Mutating a nanobody against Pristionchus gluconokinase

The starting design is a 120-residue nanobody that sits with all three of its binding loops, CDR1, CDR2 and CDR3, against gluconokinase from Pristionchus. Every structure here is computed, and each change in binding reflects how a predictive model rates the variant's interface, with nothing measured.

Target sequence: MQMNWDTVVIMGVSGCGKSSVAEEISRRSQWAMIEGDRFHSVENIEKMKKGIPLDDFDRFPWLKSIREEISRYATVIVSCSALKQSYRQILGEGRISLFVFLDVSKEDLLRRLETRNGHFFPTSLLDSQLSSLQRPTEEENALTITVQQFTPIESIVDRILEYLKC

Starting nanobody: QVKLQQSGGGLVQPGGSLRLSCAASESILRFLALGWYRQAPGNQRELVATIYANGEIKYADSVKGRFTISRDNAKNTVYLQMNNLEPGDTAVYYCNLERLDRGGRLVDYWGQGTQVTVSS

The two are predicted to dock like this:
């Protein structure tokens, strides 16, 4: 069955390459792009400054703000972690949305974060995201892409664009 | 490495005006907050004004109505227009840009600072 996708959400944990993949899809498709992190409230940003983790009460208004922005476009690419099914339901409401999960192993995520800047990155933050992750099911409109250490962004984007034609 | 280059400070009489500029080496659309802070000798650095990515703007109470923060996305520059300056505005002014790094931590980038002196 061919779907007339109007929204593509690039999802995954921090460090998986969501924004880079979304930017490249947007450049090649000419679809508008929404960077979900830009929609955090002042309150959420202040919590981040203090190192306080965001919870669902913090995230739901944020996700609804992204969903409102989606309504401005006939077609759009969204970068958003979207780790829980309830988050994906908010983002996709009233749209024909494909959720593309960039699946990067914990080992590869740690490698990416440690070699960048030389700073120690606390595994507790990564572990929290991984434990919160509810992988998309087959009943969801989702495409899982396994990303390996040297997978080029162009290869990932090629696969996504080919999927959109089907 | 994001680099921030500030300009526009100096000496001015009370009631005068100055405009500070902060040019970033990459797109300012990548940042969650764009702001100005100031520090007088012996004091802690304090917030002056912030533009958030969602469009909200906050000012310190002491500068409301006198200072205006703005941005030029094409030039990757943040501005602070300072009107009706008072001796209490004398400080080193710093631009500050904040974003999430790839690991999800909020990271600050600071300009080099520029002196603003208000004296009769």
């Amino acid at each position: 069955m061919q779907m007339n996708w109007d929204t593509v959400v690039i999802m995954g944990v921090s460090g998986c390459g969501k924004s880079s993949v979304a930017e490249e899809i947007s450049r090649r498709s000419q679809w508008a792009m929404i960077e979900g992190d830009r929609f955090h409230s002042v309150e959420n940003i202040e919590k981040m400054k203090k190192g306080i983790p965001l919870d669902d009460f913090d995230r739901f208004p944020w996700l609804k703000s992204i969903r409102e922005e989606i309504s401005r476009y006939a077609t759009v690419i969204v970068s958003c972690s979207a780790l829980k099914q309830s988050y994906r339901q908010i983002l996709g409401e009233g749209r024909i949305s494909l959720f593309v999960f960039l699946d990067v192993s914990k080992e590869d995520l740690l490698r990416r974060l440690e070699t960048r800047n030389g700073h120690f990155f606390p595994t507790s933050l990564l572990d929290s995201q991984l434990s919160s992750l509810q992988r998309p099911t087959e009943e969801e409109n989702a495409l899982t892409i396994t990303v390996q250490q040297f997978t080029p962004i162009e290869s990932i984007v090629d696969r996504i664009l080919e999927y959109l034609k089907c | 490495q994001v680099k921030l280059q500030q300009s526009g400070g100096g000496l001015v009489q009370p009631g005068g005006s100055l405009r500070l500029s902060c040019a970033a080496s990459e797109s300012i659309l990548r940042f969650l907050a764009l702001g100005w802070y100031r520090q007088a000798p012996g004091n802690q650095r304090e917030l002056v004004a912030t533009i958030y990515a969602n469009g909200e703007i906050k000012y310190a109470d002491s500068v409301k109505g006198r200072f205006t923060i703005s941005r030029d996305n094409a030039k990757n520059t943040v501005y602070l227009q300072m009107n009706n300056l008072e001796p209490g505005d004398t400080a080193v002014y710093y631009c500050n840009l904040e974003r999430l790094d790839r690991g999800g931590r909020l990271v600050d980038y600071w300009g080099q600072g520029t002196q603003v002196t208000v004296s009769s």

Residues are numbered sequentially along each chain, without an antibody numbering scheme. In CDR1, the backbone of L29 hydrogen-bonds to target R38, and L32 rests on target D37. In CDR2, Y52 lies against target V42 and I45 and hydrogen-bonds to target E46, while A53 meets target R38 and E56 meets target V42. In CDR3, E98 forms a salt bridge with target K49, L100 touches target D37, L106 covers target M48 and K49, and R102 reaches target G15 and R116. Each round mutates the baseline, meaning the best design so far.

Round 1. What happens when R102D reverses a charge in CDR3?

Result: Computed binding goes down sharply, and the starting design remains the baseline. Binder R102 makes a backbone-to-backbone hydrogen bond with target G15 and lies against target R116, despite their shared positive charge. Aspartate looks like a natural partner for that arginine, yet the variant cannot be placed on the target with confidence. There are no reliable new contacts to explain the drop.

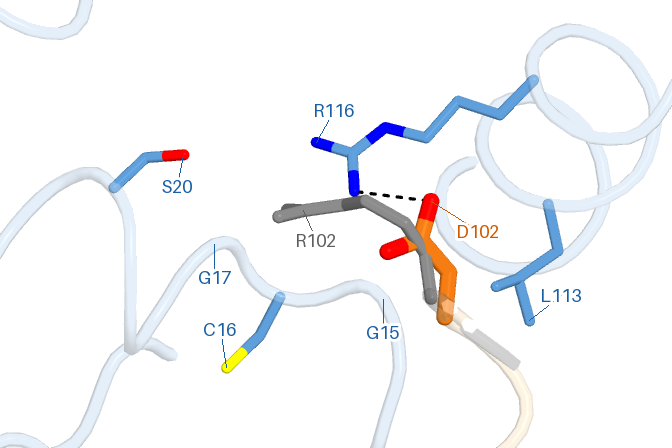
R102D near target G15, C16, G17 and R116, with the old side chain in gray, the new one in orange and target residues in blue. The close-ups each come from a single predicted structure, whose polar contacts are dashed; the discussion ignores those that don't recur across predictions.

Round 2. How does the design respond to E56L, which puts a hydrophobic side chain in place of an acid in CDR2?

Result: The mutation is computed to be strongly unfavorable and is dropped. Binder E56 rests against target V42, a nonpolar neighbor that might seem to suit leucine. The variant has no dependable binding arrangement, however, so the cause remains unclear.

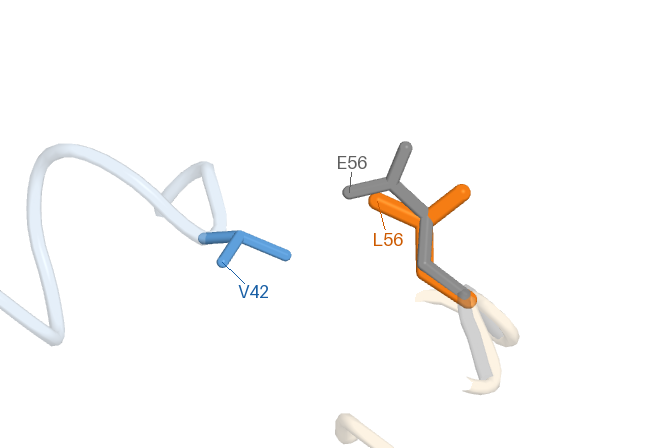
E56L beside target V42, with the variant laid onto the earlier design's pose.

Round 3. A53G removes a methyl group from CDR2. What is the effect?

Result: Computed binding goes up, and A53G joins the baseline. Where alanine presses against target R38, glycine hydrogen-bonds to it through the backbone. Binder L32 also shifts from target D37 onto R38 and I45, while the hydrogen bonds from binder L29 to target R38 and from binder Y52 to target E46 disappear. The smaller, more flexible residue may let the loops settle more comfortably around the target arginine.

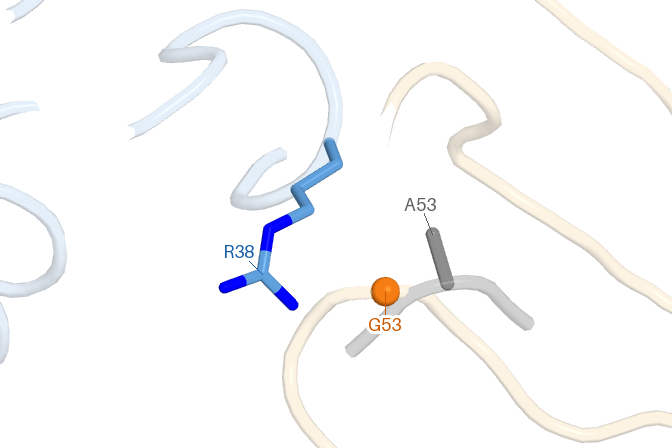
A53G next to target R38.

Round 4. What does N54E do by adding a negative charge at the next CDR2 position?

Result: It is expected to hurt binding, so N54 stays. The asparagine's backbone hydrogen-bonds to the backbone of target R38, whereas glutamate lies against target S41 instead. That contact seems a poor exchange for a bond joining the two main chains.

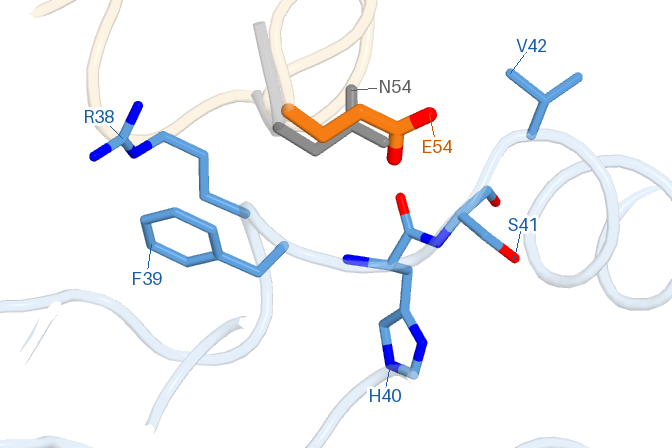
N54E alongside the target stretch from R38 to V42.

Round 5. How does Y52K, an exchange of an aromatic ring for a flexible, positive side chain in CDR2, affect the interface?

Result: Computed binding goes far down, and the baseline keeps Y52. Tyrosine covers target V42 and I45, a nonpolar patch on a helix, and with lysine the model finds no convincing placement for the nanobody. A plausible reading is that this patch needs a broad, uncharged surface against it.

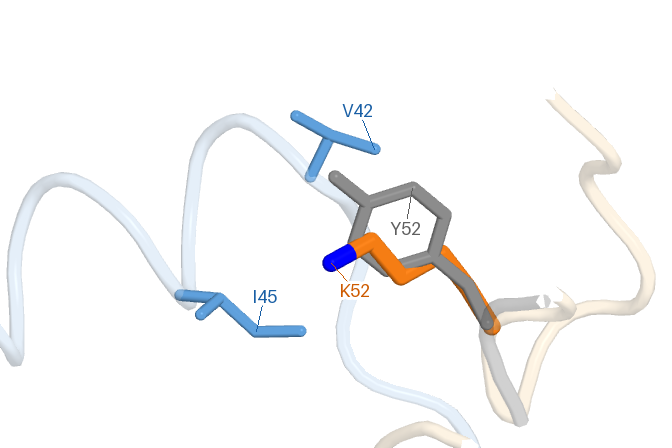
Y52K facing target V42 and I45.

Round 6. What follows when L32Y brings a larger, aromatic residue into CDR1?

Result: The mutation is expected to hurt binding greatly and is not kept. Tyrosine touches target R38 and I45 just as leucine does, but the backbone hydrogen bond to target R38 moves from binder G53 back to binder L29. The extra bulk may disturb the fit around the arginine, though these changes hardly account for so large a loss.

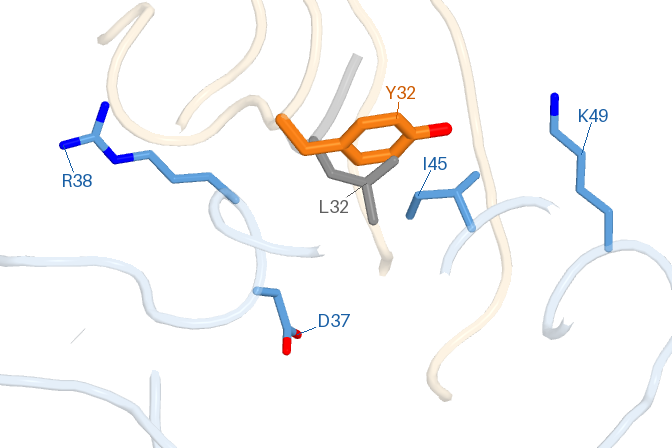
L32Y among target D37, R38, I45 and K49.

Round 7. L100F replaces a branched CDR3 side chain with a ring. Which way does the prediction move?

Result: Computed binding goes down, leaving L100 in place. Both side chains contact target D37 and M48. Elsewhere, binder L29 gains a backbone hydrogen bond to target R38, binder R30 meets target M33, and binder R102 is no longer close to the like-charged target R112. These shifts look helpful, so the contacts do not explain the outcome.

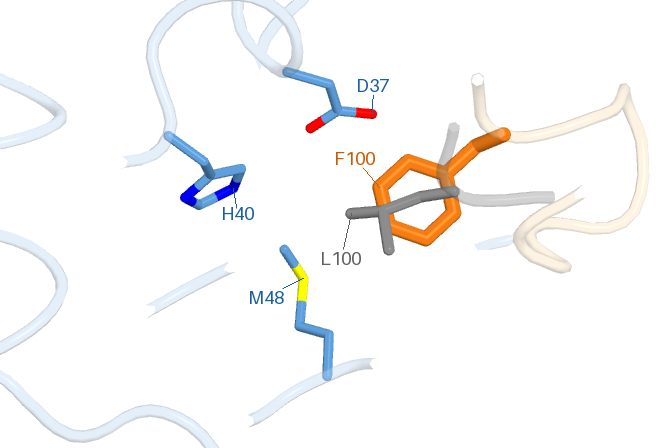
L100F with target D37, H40 and M48.

Round 8. What comes of L29S, which makes a CDR1 position small and polar?

Result: This is computed to be unfavorable, and the baseline is unchanged. Leucine and serine both only graze target E35 and R38. Binder R30 gains contact and a hydrogen bond with target S19, but binder L32 leaves target R38 and binder L100 leaves target M48. Leucine may therefore matter indirectly, by supporting the way other residues sit.

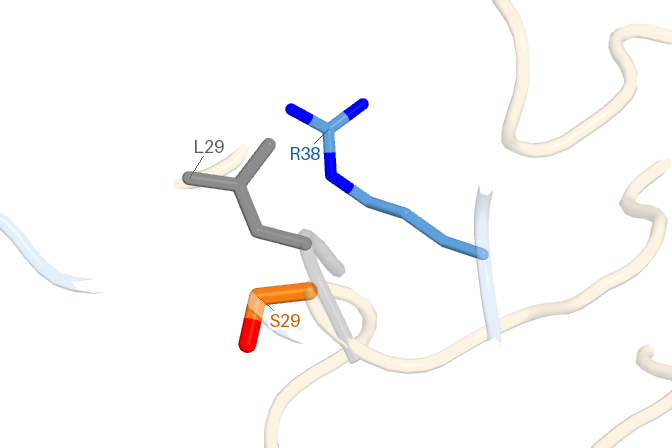
L29S near target R38.

Round 9. What does the CDR3 charge reversal R102D do on the baseline that carries A53G?

Result: This time it is computed to be favorable, and the baseline becomes A53G/R102D. The binder's arginine sits near the positive target R112. Aspartate removes that repulsion, keeps the backbone hydrogen bond with target G15 and settles against target R116 in a salt bridge. Binder L29 also regains its backbone hydrogen bond to target R38.

Removing a positive charge plausibly suits this arginine-rich region. Only A53G distinguishes this variant from the one in round 1, so the predicted effect depends on the background, perhaps because glycine helps the nanobody find a stable seat.

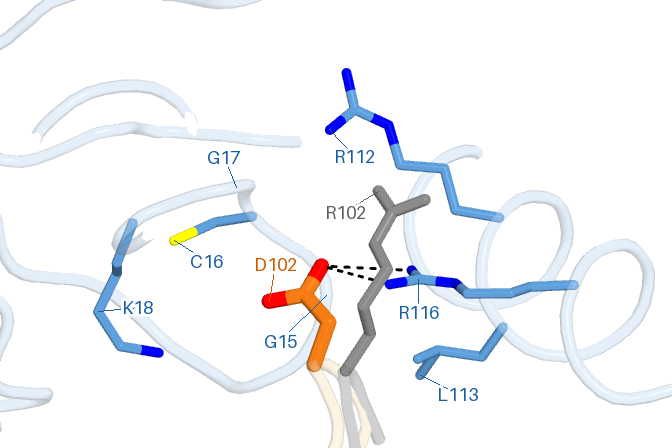
R102D beside target G15 through K18, R112 and R116.

Round 10. How does the design fare with L106F, a leucine-to-ring swap farther along CDR3?

Result: The mutation is expected to help binding, and the baseline is now A53G/R102D/L106F. Phenylalanine keeps leucine's contacts with target M48 and K49 and extends to target I45. Binder R30 meets target M33, binder N54 meets target F39, and binder E56 hydrogen-bonds to the backbone of target V42. Fuller coverage of the helix's nonpolar face probably contributes to the gain, which comes even though binder D102 loses its contact and salt bridge with target R116.

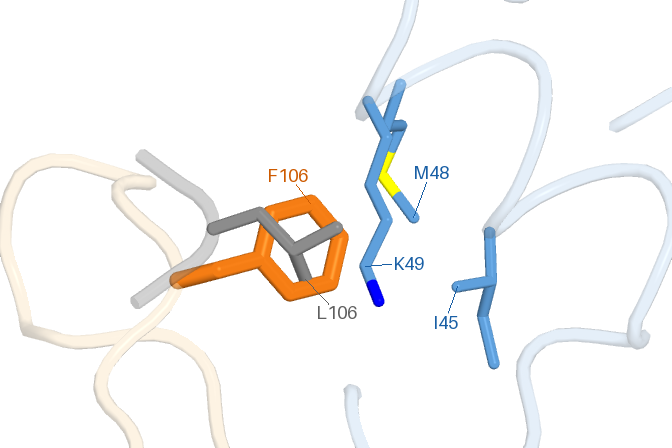
L106F against target I45, M48 and K49.

Round 11. Y52S keeps a hydroxyl group in CDR2 but removes the ring. What happens?

Result: Computed binding goes down, so tyrosine is retained. Serine makes no lasting contact with the target, giving up tyrosine's hold on target V42 and I45, and binder R30 slips off target M33. Together with Y52K, this suggests that the ring's nonpolar surface is what the position supplies.

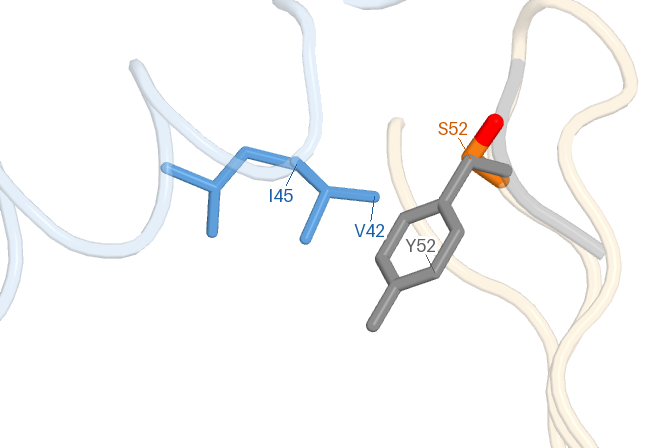
Y52S opposite target V42 and I45.

Round 12. What is the effect of F31Y, which adds a hydroxyl group to a CDR1 ring?

Result: Computed binding is about the same, and the baseline keeps F31. Either ring only brushes target R38, so the hydroxyl appears to have little to engage. A new hydrogen bond from binder R105 to the backbone of target L113 brings no clear benefit.

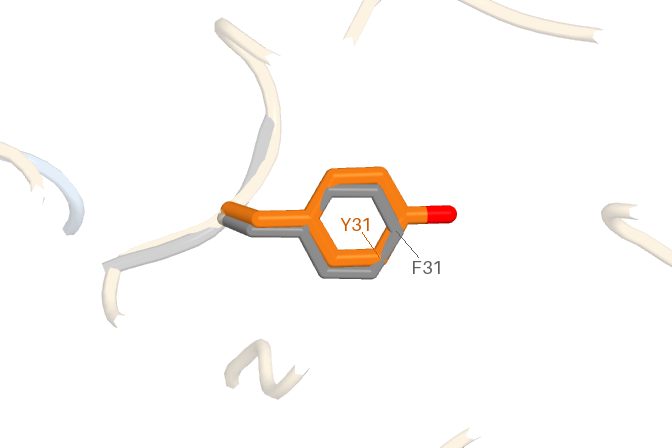
F31Y in close-up, with no target residue near enough to be drawn.

Round 13. R30M trades a positive CDR1 residue for a long, neutral one. How does it compare?

Result: The mutation is computed to be roughly neutral and is not carried forward. Arginine forms a salt bridge with target E23 and touches target M33, while methionine lies along target E23, M33 and E35. Binder R99 takes up a salt bridge with target E23, and binder R105 hydrogen-bonds to the backbone of target L113. The new interactions may offset the one that is lost.

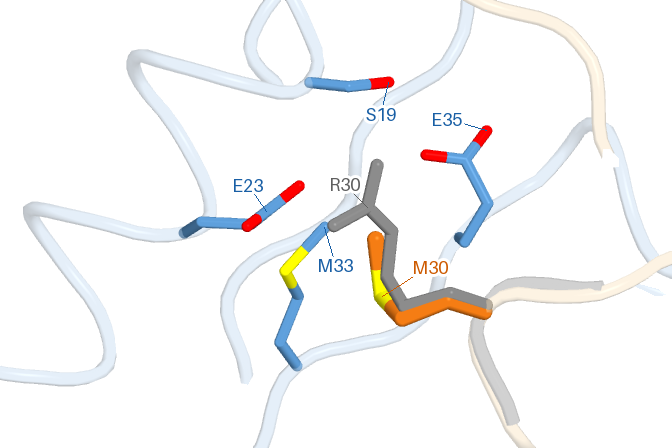
R30M with target S19, E23, M33 and E35.

Round 14. What happens when F31I puts a branched aliphatic side chain in place of the CDR1 ring?

Result: Computed binding goes down steeply, and F31 stays. Isoleucine, like phenylalanine, scarcely reaches target R38, but its neighbors rearrange. Binder L29 loses both its contact and its backbone hydrogen bond with target R38, which bonds to binder G53 instead, and binder R30 moves from target M33 to E35. Since tyrosine is tolerated here, an aromatic ring may be needed to hold CDR1 in shape.

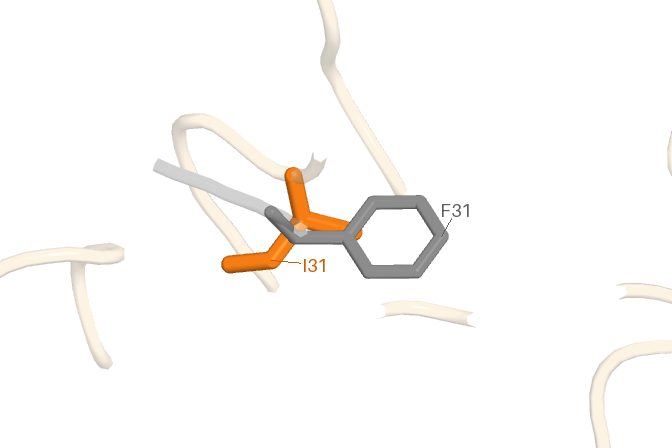
F31I in close-up, with no target residue within drawing range.

Round 15. D102N removes a CDR3 charge while keeping a similar shape. What does it do to the prediction?

Result: Computed binding holds about level, and the baseline retains D102. Both residues touch target G15 and share a backbone-to-backbone hydrogen bond with it. Aspartate also rests on target G17 and bonds to the backbone of target C16 and G17, whereas asparagine bonds to that of G15 and G17. A short polar side chain that fits this loop seems to matter more than a negative charge.

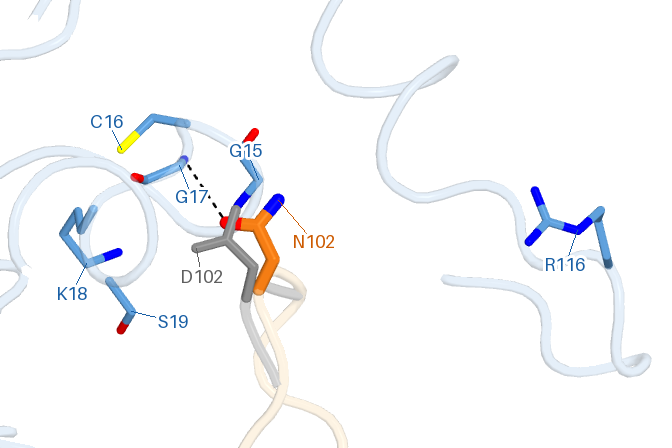
D102N beside target G15 through S19 and R116.

The best design overall is A53G/R102D/L106F, whose predicted binding is far better than that of the start and whose interface is modelled with confidence.

Final nanobody: QVKLQQSGGGLVQPGGSLRLSCAASESILRFLALGWYRQAPGNQRELVATIYGNGEIKYADSVKGRFTISRDNAKNTVYLQMNNLEPGDTAVYYCNLERLDDGGRFVDYWGQGTQVTVSS

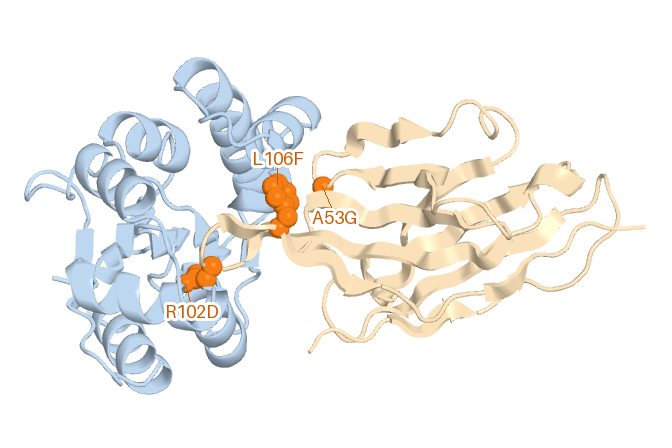
The whole final complex, with the target in pale blue, the nanobody in pale orange and the side chains changed by A53G/R102D/L106F as orange spheres.

The predictions favor a binder that covers the target's helical face at V42, I45, M48 and K49 with aromatic rings at binder positions 52 and 106, supported by leucines at 32 and 100. Near target R38, they favor glycine at binder position 53, with N54 and E56 retained, along with L29 and an aromatic residue at 31 that may shape CDR1. At the target's G15 to G17 loop, they favor a short polar residue at binder position 102, either aspartate or asparagine, in designs that carry G53. Salt bridges from binder E98, K58 and R30 to target K49, E46 and E23, respectively, complete the interface, although R30 can give way to methionine and the other two are untested.

The changes to avoid, by these predictions, are replacing the ring at binder position 52 with a small or charged residue, enlarging 32 or 100 to an aromatic, putting isoleucine at 31 or serine at 29, and making 54 acidic or 56 hydrophobic.